Engineer: How does a nanobody grip a helical surface where acidic side chains, which are costly to strip of water, lie among hydrophobic ones? The target is a DUF2524 family protein from Gracilibacillus.

Its sequence is: MTTRESLEHLLAEGNQIIEQAEEQLQMSNRNHFHMNEDYTNAHLELEQLSEDIDRMMRSANHQQKEQLHRFQLVVREKLNDMILDEVDVTRFE

The starting nanobody is: QVQLVESGGGMVQPGGSLRLSCAASGFTFSLYRMSWVRRAPGKGPEWVSTIKTASGATSYADSVKGRFTISRDNAKNTLYLQMNSLKPEDTALYYCTAKGVLWDSSGYSIEEYWGQGTQVTVSS

Here is the predicted structure of the unmutated complex.
């Protein structure tokens, strides 16, 4: 059973993880992308967040599922861009 | 079925302009990273420009920076390349490409699609 407190904590922590990913994506948007520890950590935390959202959704009620679903869409949008940035760098290195 | 159809190529004098279009179908256009790649006679493929998904961030090869502008219209599923101040070295077959992440139960995979290209010829 998903509690209000656990959902609020996930969303708050998740927003910080998304902000970190957005900062790394903005740096990647500057001309020449160079993968570093900060980028890799943001990506891994975002992947973990995606899994945590899926786990919480299994015990969520209808309203909570809608919140978690919308949040997952944002997370996956950032993941898509990070994955694609990494693929492009790997192909040219 | 996925389709990318380029148009707008043609013959133009040095200093001229052309606008290329790429009509897309068969996938969720707004979720795909779109690029222009060109192949000049006797040469391998050369990346020209990329426009990212929702952020709309753009990037360009040094050889075209300041002369070419990439854009997209997600409502029309169309990618554009405005080419100004064209030079003979811009002569090439211009391809539209789409790259995206497909999520499934086992993870994700990268999907990449190419159009057939549209010819751009710059000569006196």
């Amino acid at each position: 059973m998903t509690t209000r407190e656990s959902l609020e904590h996930l969303l708050a922590e998740g927003n910080q993880i998304i902000e970190q990913a957005e900062e790394q994506l903005q740096m990647s948007n500057r001309n020449h992308f160079h993968m570093n520890e900060d980028y890799t950590n943001a990506h891994l935390e975002l992947e973990q967040l995606s899994e945590d959202i899926d786990r919480m959704m299994r015990s969520a009620n209808h309203q909570q599922k809608e919140q978690l679903h919308r949040f997952q869409l944002v997370v996956r949008e950032k993941l898509n861009d990070m994955i694609l940035d990494e693929v492009d760098v790997t192909r040219f290195e | 079925q996925v389709q990318l159809v380029e148009s707008g190529g043609g013959m133009v004098q040095p200093g001229g302009s052309l606008r290329l279009s790429c009509a897309a179908s068969g996938f969720t256009f707004s979720l795909y990273r779109m690029s222009w790649v060109r192949r000049a006679p006797g040469k391998g493929p050369e990346w020209v420009s990329t426009i990212k998904t929702a952020s709309g961030a753009t990037s360009y090869a040094d050889s075209v920076k300041g002369r070419f502008t990439i854009s997209r219209d997600n409502a029309k599923n169309t990618l554009y390349l405005q080419m100004n101040s064209l030079k003979p070295e811009d002569t090439a077959l211009y391809y539209c490409t789409a790259k995206g992440v497909l999520w499934d139960s086992s993870g994700y995979s990268i999907e990449e699609y190419w159009g057939q290209g549209t010819q751009v010829t710059v000569s006196s």

Analyst: Every structure and binding outcome here comes from prediction, and none is measured. Numbering runs sequentially along each chain. Initially, the binder's Arg33 in CDR1 and Lys52 in CDR2 meet target aspartates, while Val101, Trp103, Tyr108 and Ile110 in CDR3 cover a patch around target Ile83, Leu84 and Val87. Each variant is built on the incumbent, the best design so far, and its changes are kept only if it improves on that design.

Engineer: What happens on changing arginine 33 to lysine?

Analyst: The variant is expected to be a weaker binder. Arg33 forms salt bridges with target Asp81, Asp85 and Asp88. Lysine probably cannot span them as the broad guanidinium group does, but there is no reliable pose to confirm this.

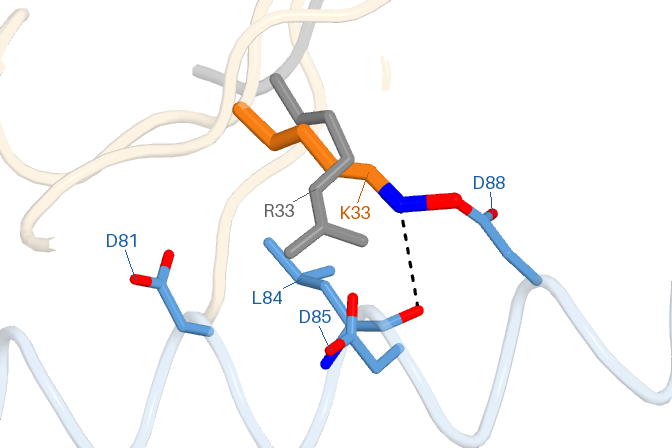
Arginine 33 (gray) to lysine (orange), with target Asp81, Leu84, Asp85 and Asp88 (blue). Only one of the repeated predictions is pictured each time, with dashes for its possible hydrogen bonds; the text follows the consensus of the predictions, so the two can differ.

Engineer: And tyrosine 108 to leucine?

Analyst: That is predicted to be neutral. Either side chain rests against target Ile83, suggesting that this contact needs no aromatic ring.

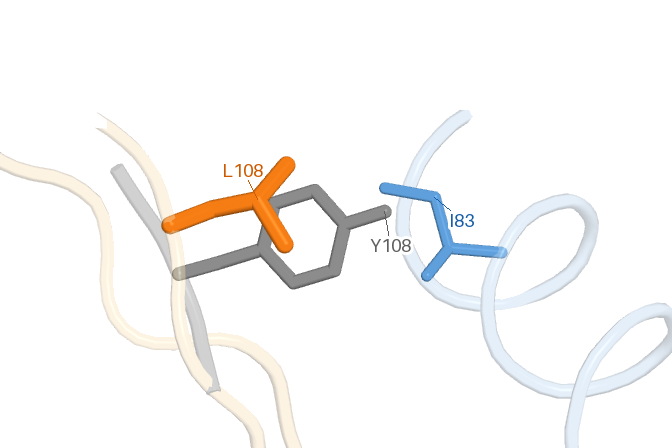
Tyrosine 108 to leucine, with target Ile83.

Engineer: What about lysine 52 to aspartate?

Analyst: It is predicted to diminish binding. Lys52 hydrogen-bonds to target Asn29 and pairs with Asp85. The variant cannot be placed confidently, but repulsion between carboxylates is a plausible cause.

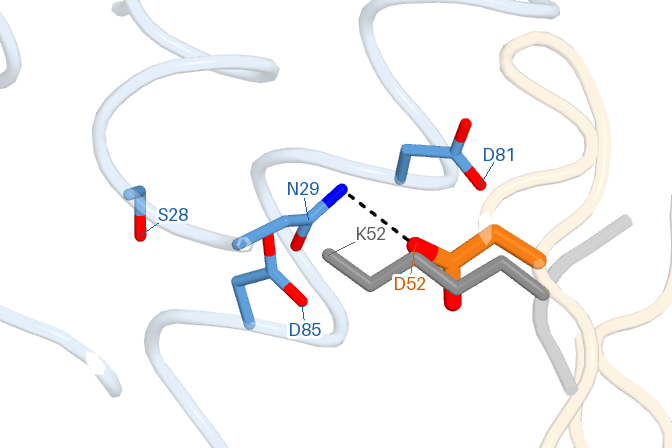
Lysine 52 to aspartate, with target Asn29, Asp81 and Asp85.

Engineer: And lysine 52 to histidine?

Analyst: This is predicted to be deleterious, again without a dependable pose. Histidine is shorter and mostly uncharged, so it probably cannot replace the salt bridge to target Asp85.

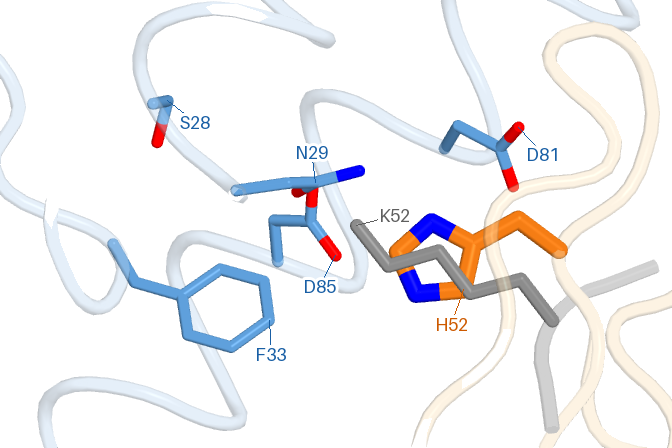
Lysine 52 to histidine, with target Asn29, Phe33 and Asp85.

Engineer: Suppose CDR2 takes threonine 53 to leucine and alanine 54 to phenylalanine.

Analyst: The modelled interface improves, making this the incumbent. Position 53 gives up its hydrogen bond to target Asp81, while Phe54 lies against target Glu77, as alanine does. The larger ring may bury more surface, though this variant cannot separate the changes.

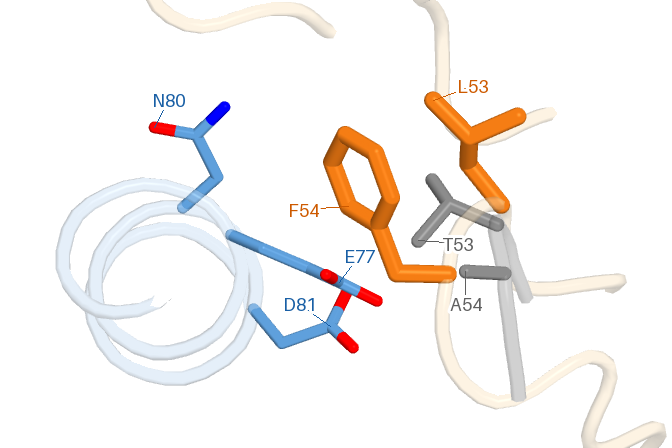
Threonine 53 to leucine and alanine 54 to phenylalanine, with target Glu77, Asn80 and Asp81.

Engineer: Next door, what does serine 55 to aspartate do?

Analyst: It is predicted to destabilize the complex. Serine only grazes target Asn29 and Asp81, and aspartate finds no lasting partner. Negative charge may be unwelcome so near the target's acids.

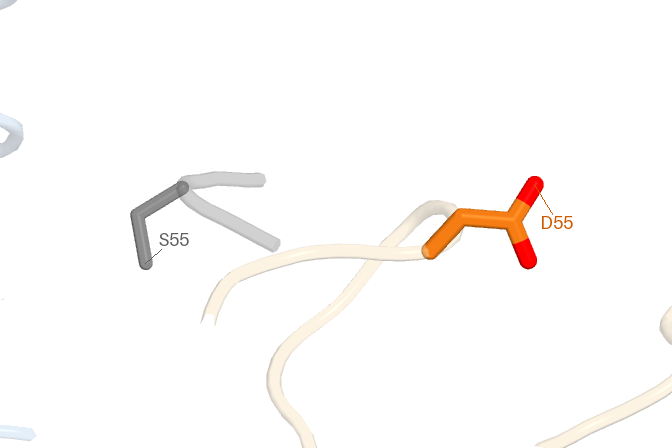
Serine 55 to aspartate, with the old binder overlaid on the new pose.

Engineer: How about serine 109 to threonine, in CDR3?

Analyst: Predicted binding is about the same. Neither residue touches the target consistently, and serine stays.

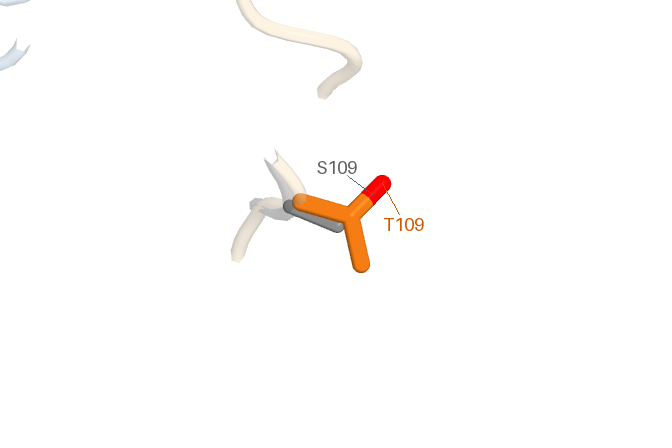
Serine 109 to threonine in close-up.

Engineer: What does arginine 33 to lysine do in this incumbent?

Analyst: It is predicted to diminish binding sharply. Lysine keeps the salt bridges to target Asp85 and Asp88, but loses hold of both the side chain and backbone of Asp81. Positive charge alone seems insufficient.

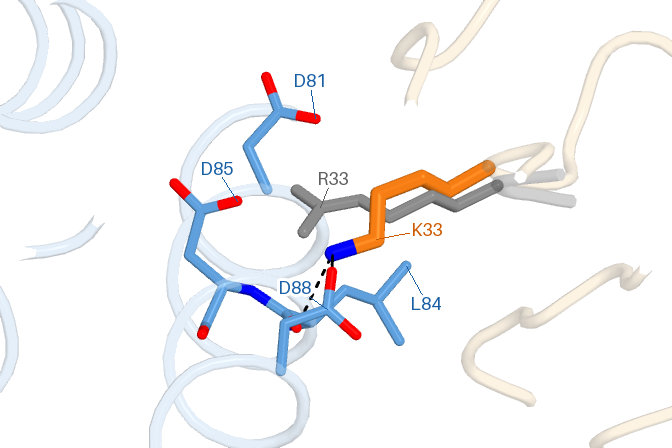
Arginine 33 to lysine, with target Asp81, Leu84, Asp85 and Asp88.

Engineer: And phenylalanine 54 to alanine, together with glutamate 112 to tyrosine in CDR3?

Analyst: The modelled interface deteriorates. Ala54 still meets target Glu77 and adds contacts with Lys78 and Asp81, but position 112 loses its salt bridge to target Arg91. From this pair alone, either change could be responsible.

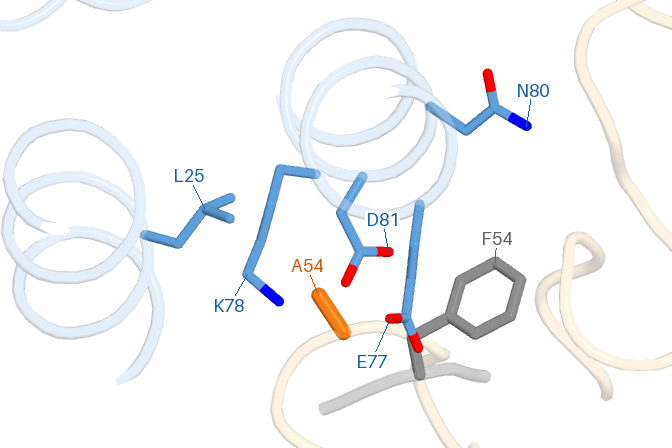
Phenylalanine 54 to alanine, with target Glu77, Lys78 and Asp81.

Engineer: What of valine 101 to leucine?

Analyst: A weaker binder is expected. Both residues contact target Asn80, Ile83 and Leu84, but the binder's Trp103 now loses Ile83. The extra bulk may displace its neighbour.

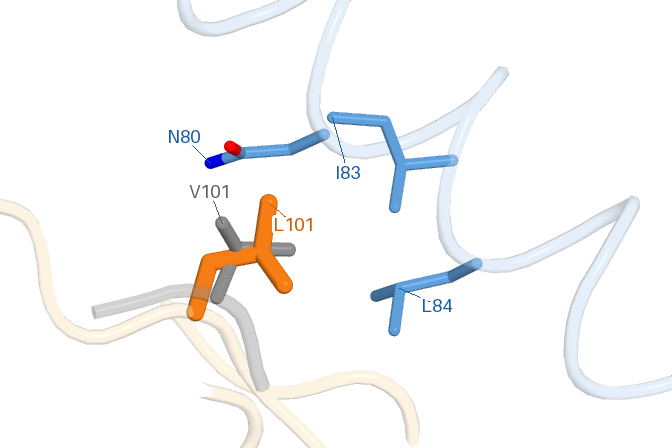
Valine 101 to leucine, with target Asn80, Ile83 and Leu84.

Engineer: And arginine 33 to valine?

Analyst: That is predicted to be strongly deleterious. No trustworthy pose emerges, but a short hydrocarbon presumably leaves the target's aspartate cluster without its partner.

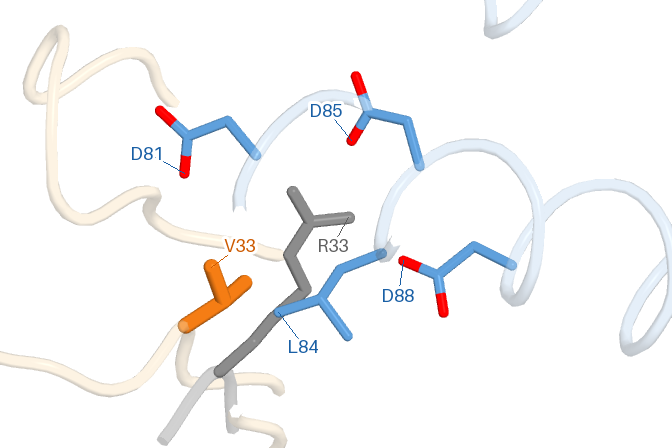
Arginine 33 to valine, with target Asp81, Leu84, Asp85 and Asp88.

Engineer: What about glutamate 112 to tyrosine by itself?

Analyst: It is predicted to be neutral, despite losing the salt bridge to target Arg91. That points to removal of Phe54 as the likely cost when those changes are paired.

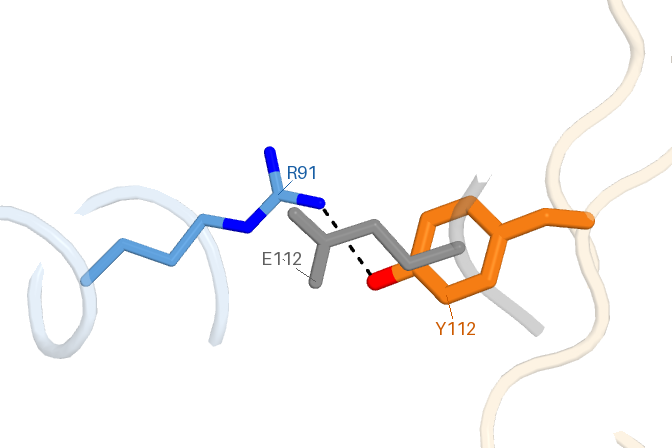
Glutamate 112 to tyrosine, with target Arg91.

Engineer: Then phenylalanine 54 to arginine, with glutamate 112 to phenylalanine?

Analyst: The modelled interface deteriorates greatly. Arg54 gains a salt bridge to target Glu77, while position 112 loses the one to Arg91. Since 112 tolerates tyrosine, position 54 is the likelier cause, although the contacts do not explain so large a drop.

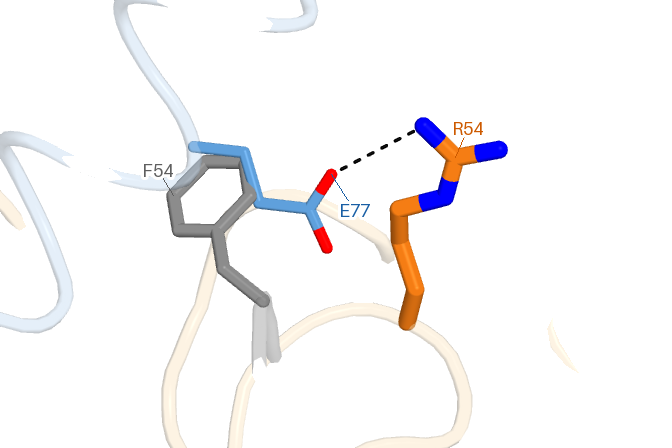
Phenylalanine 54 to arginine, with target Glu77 and the old binder overlaid on the new pose.

Engineer: How does arginine 33 to tyrosine fare alongside phenylalanine 54 to asparagine?

Analyst: This is expected to be a much weaker binder. Tyr33 hydrogen-bonds to target Asp81 and Asp85 but forms no salt bridges, and Asn54 only brushes Glu77. Lost charge and lost packing may both contribute.

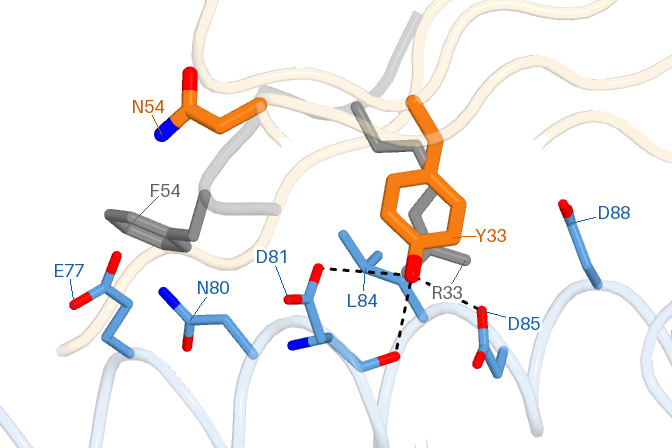
Arginine 33 to tyrosine and phenylalanine 54 to asparagine, with target Glu77, Asp81, Asp85 and Asp88.

Engineer: And lysine 52 to aspartate in this incumbent?

Analyst: It is predicted to destabilize the complex severely. There is again no credible pose, consistent with an acid replacing the positive partner of target Asp85.

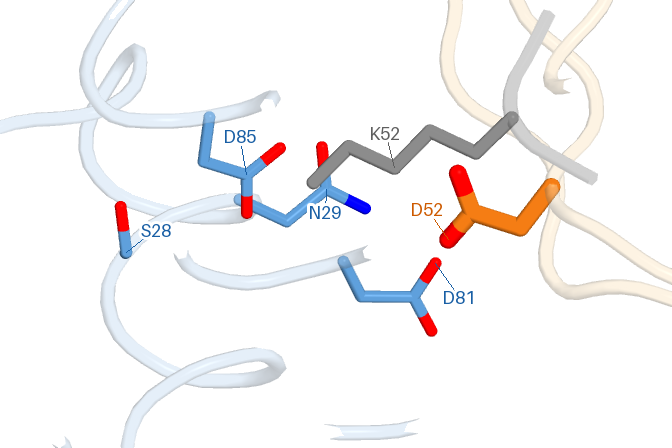
Lysine 52 to aspartate, with target Asn29, Asp81 and Asp85.

Engineer: What about serine 59 to lysine in CDR2, plus glutamate 112 to threonine?

Analyst: The pair is predicted to be neutral, so neither is kept. Where serine skims target Asn31, Lys59 hydrogen-bonds to the backbone of target His32 and leans on Phe33. Thr112 loses target Arg91. The effects may cancel, or both may be small.

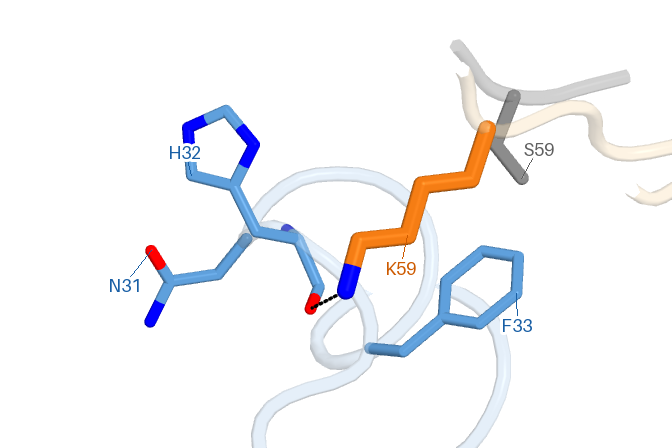
Serine 59 to lysine, with target Asn31, His32 and Phe33.

Engineer: What follows from aspartate 104 to threonine, in CDR3?

Analyst: It is predicted to boost binding, and the variant becomes the incumbent. Neither residue holds a contact with the target, although the binder's Leu31 now reaches target Arg76, Glu77 and Asn80. The cause seems indirect, perhaps a shifted pose or less repulsion from an acidic target.

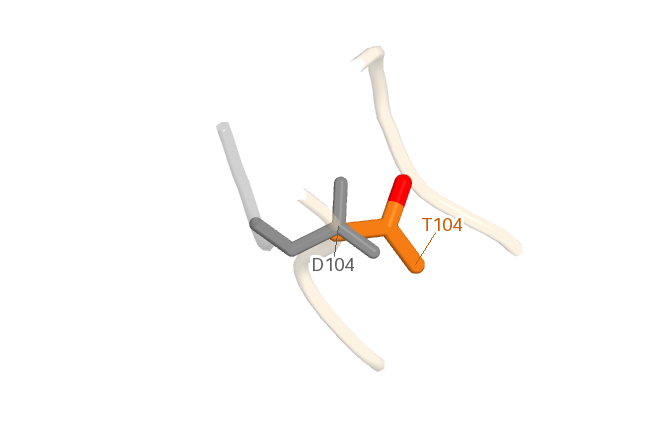
Aspartate 104 to threonine, with the old binder overlaid on the new pose.

Engineer: And lysine 99 to valine, in the same loop?

Analyst: That is predicted to be beneficial, and it is kept. Lys99 pairs with target Asp88 but also sits near the positive Arg91. Valine gives up that salt bridge, retains contact with target Leu84 and nestles against Arg91. The binder's Ser35 and Val37 gain target Phe92, while Leu31 loses its new contacts. Reduced repulsion and added packing probably outweigh the losses.

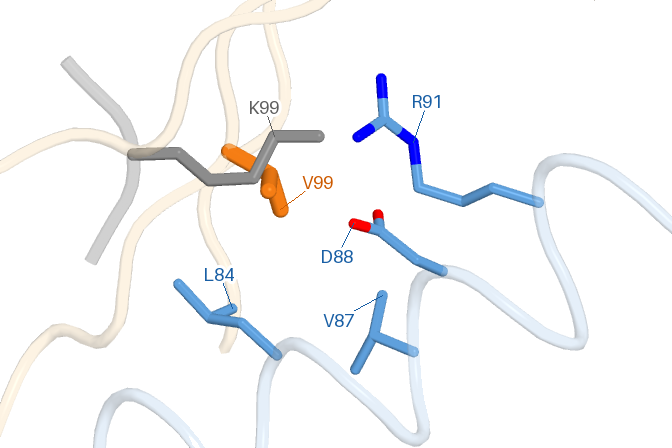
Lysine 99 to valine, with target Leu84, Val87, Asp88 and Arg91.

Engineer: Which design is best overall?

Analyst: The one carrying Leu53, Phe54, Val99 and Thr104. It is expected to be a far stronger binder than the starting design, with moderate confidence in its modelled interface.

Its sequence is: QVQLVESGGGMVQPGGSLRLSCAASGFTFSLYRMSWVRRAPGKGPEWVSTIKLFSGATSYADSVKGRFTISRDNAKNTLYLQMNSLKPEDTALYYCTAVGVLWTSSGYSIEEYWGQGTQVTVSS

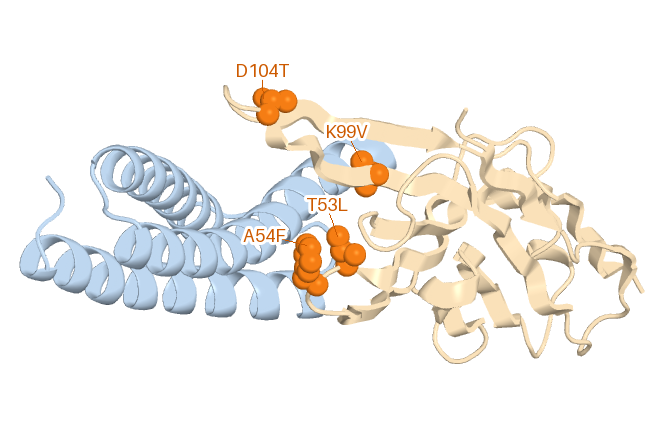
The final complex, with the target pale blue, the binder pale orange and the changed side chains as orange spheres.

Engineer: So what does this target want from a binder?

Analyst: The predictions favor precisely placed positive charge: arginine at binder position 33 to span target Asp81, Asp85 and Asp88, and lysine at 52 for Asn29 and Asp85. Around these they favor hydrophobic packing, with phenylalanine at 54 against target Glu77, valine at 99 beside Arg91, and compact valine at 101 over Ile83 and Leu84. The binder's Trp103 and Ile110 extend that cover, though no variant tests them.

Binder positions 108, 109 and 112 appear tolerant of the substitutions tried. The predictions disfavor replacing Arg33 or Lys52, putting aspartate at 52, 55 or 104, and enlarging Val101 to leucine. Nor do they reward every salt bridge: the one from binder position 112 is dispensable, and at 99, where a like charge lies nearby, they prefer a small nonpolar side chain.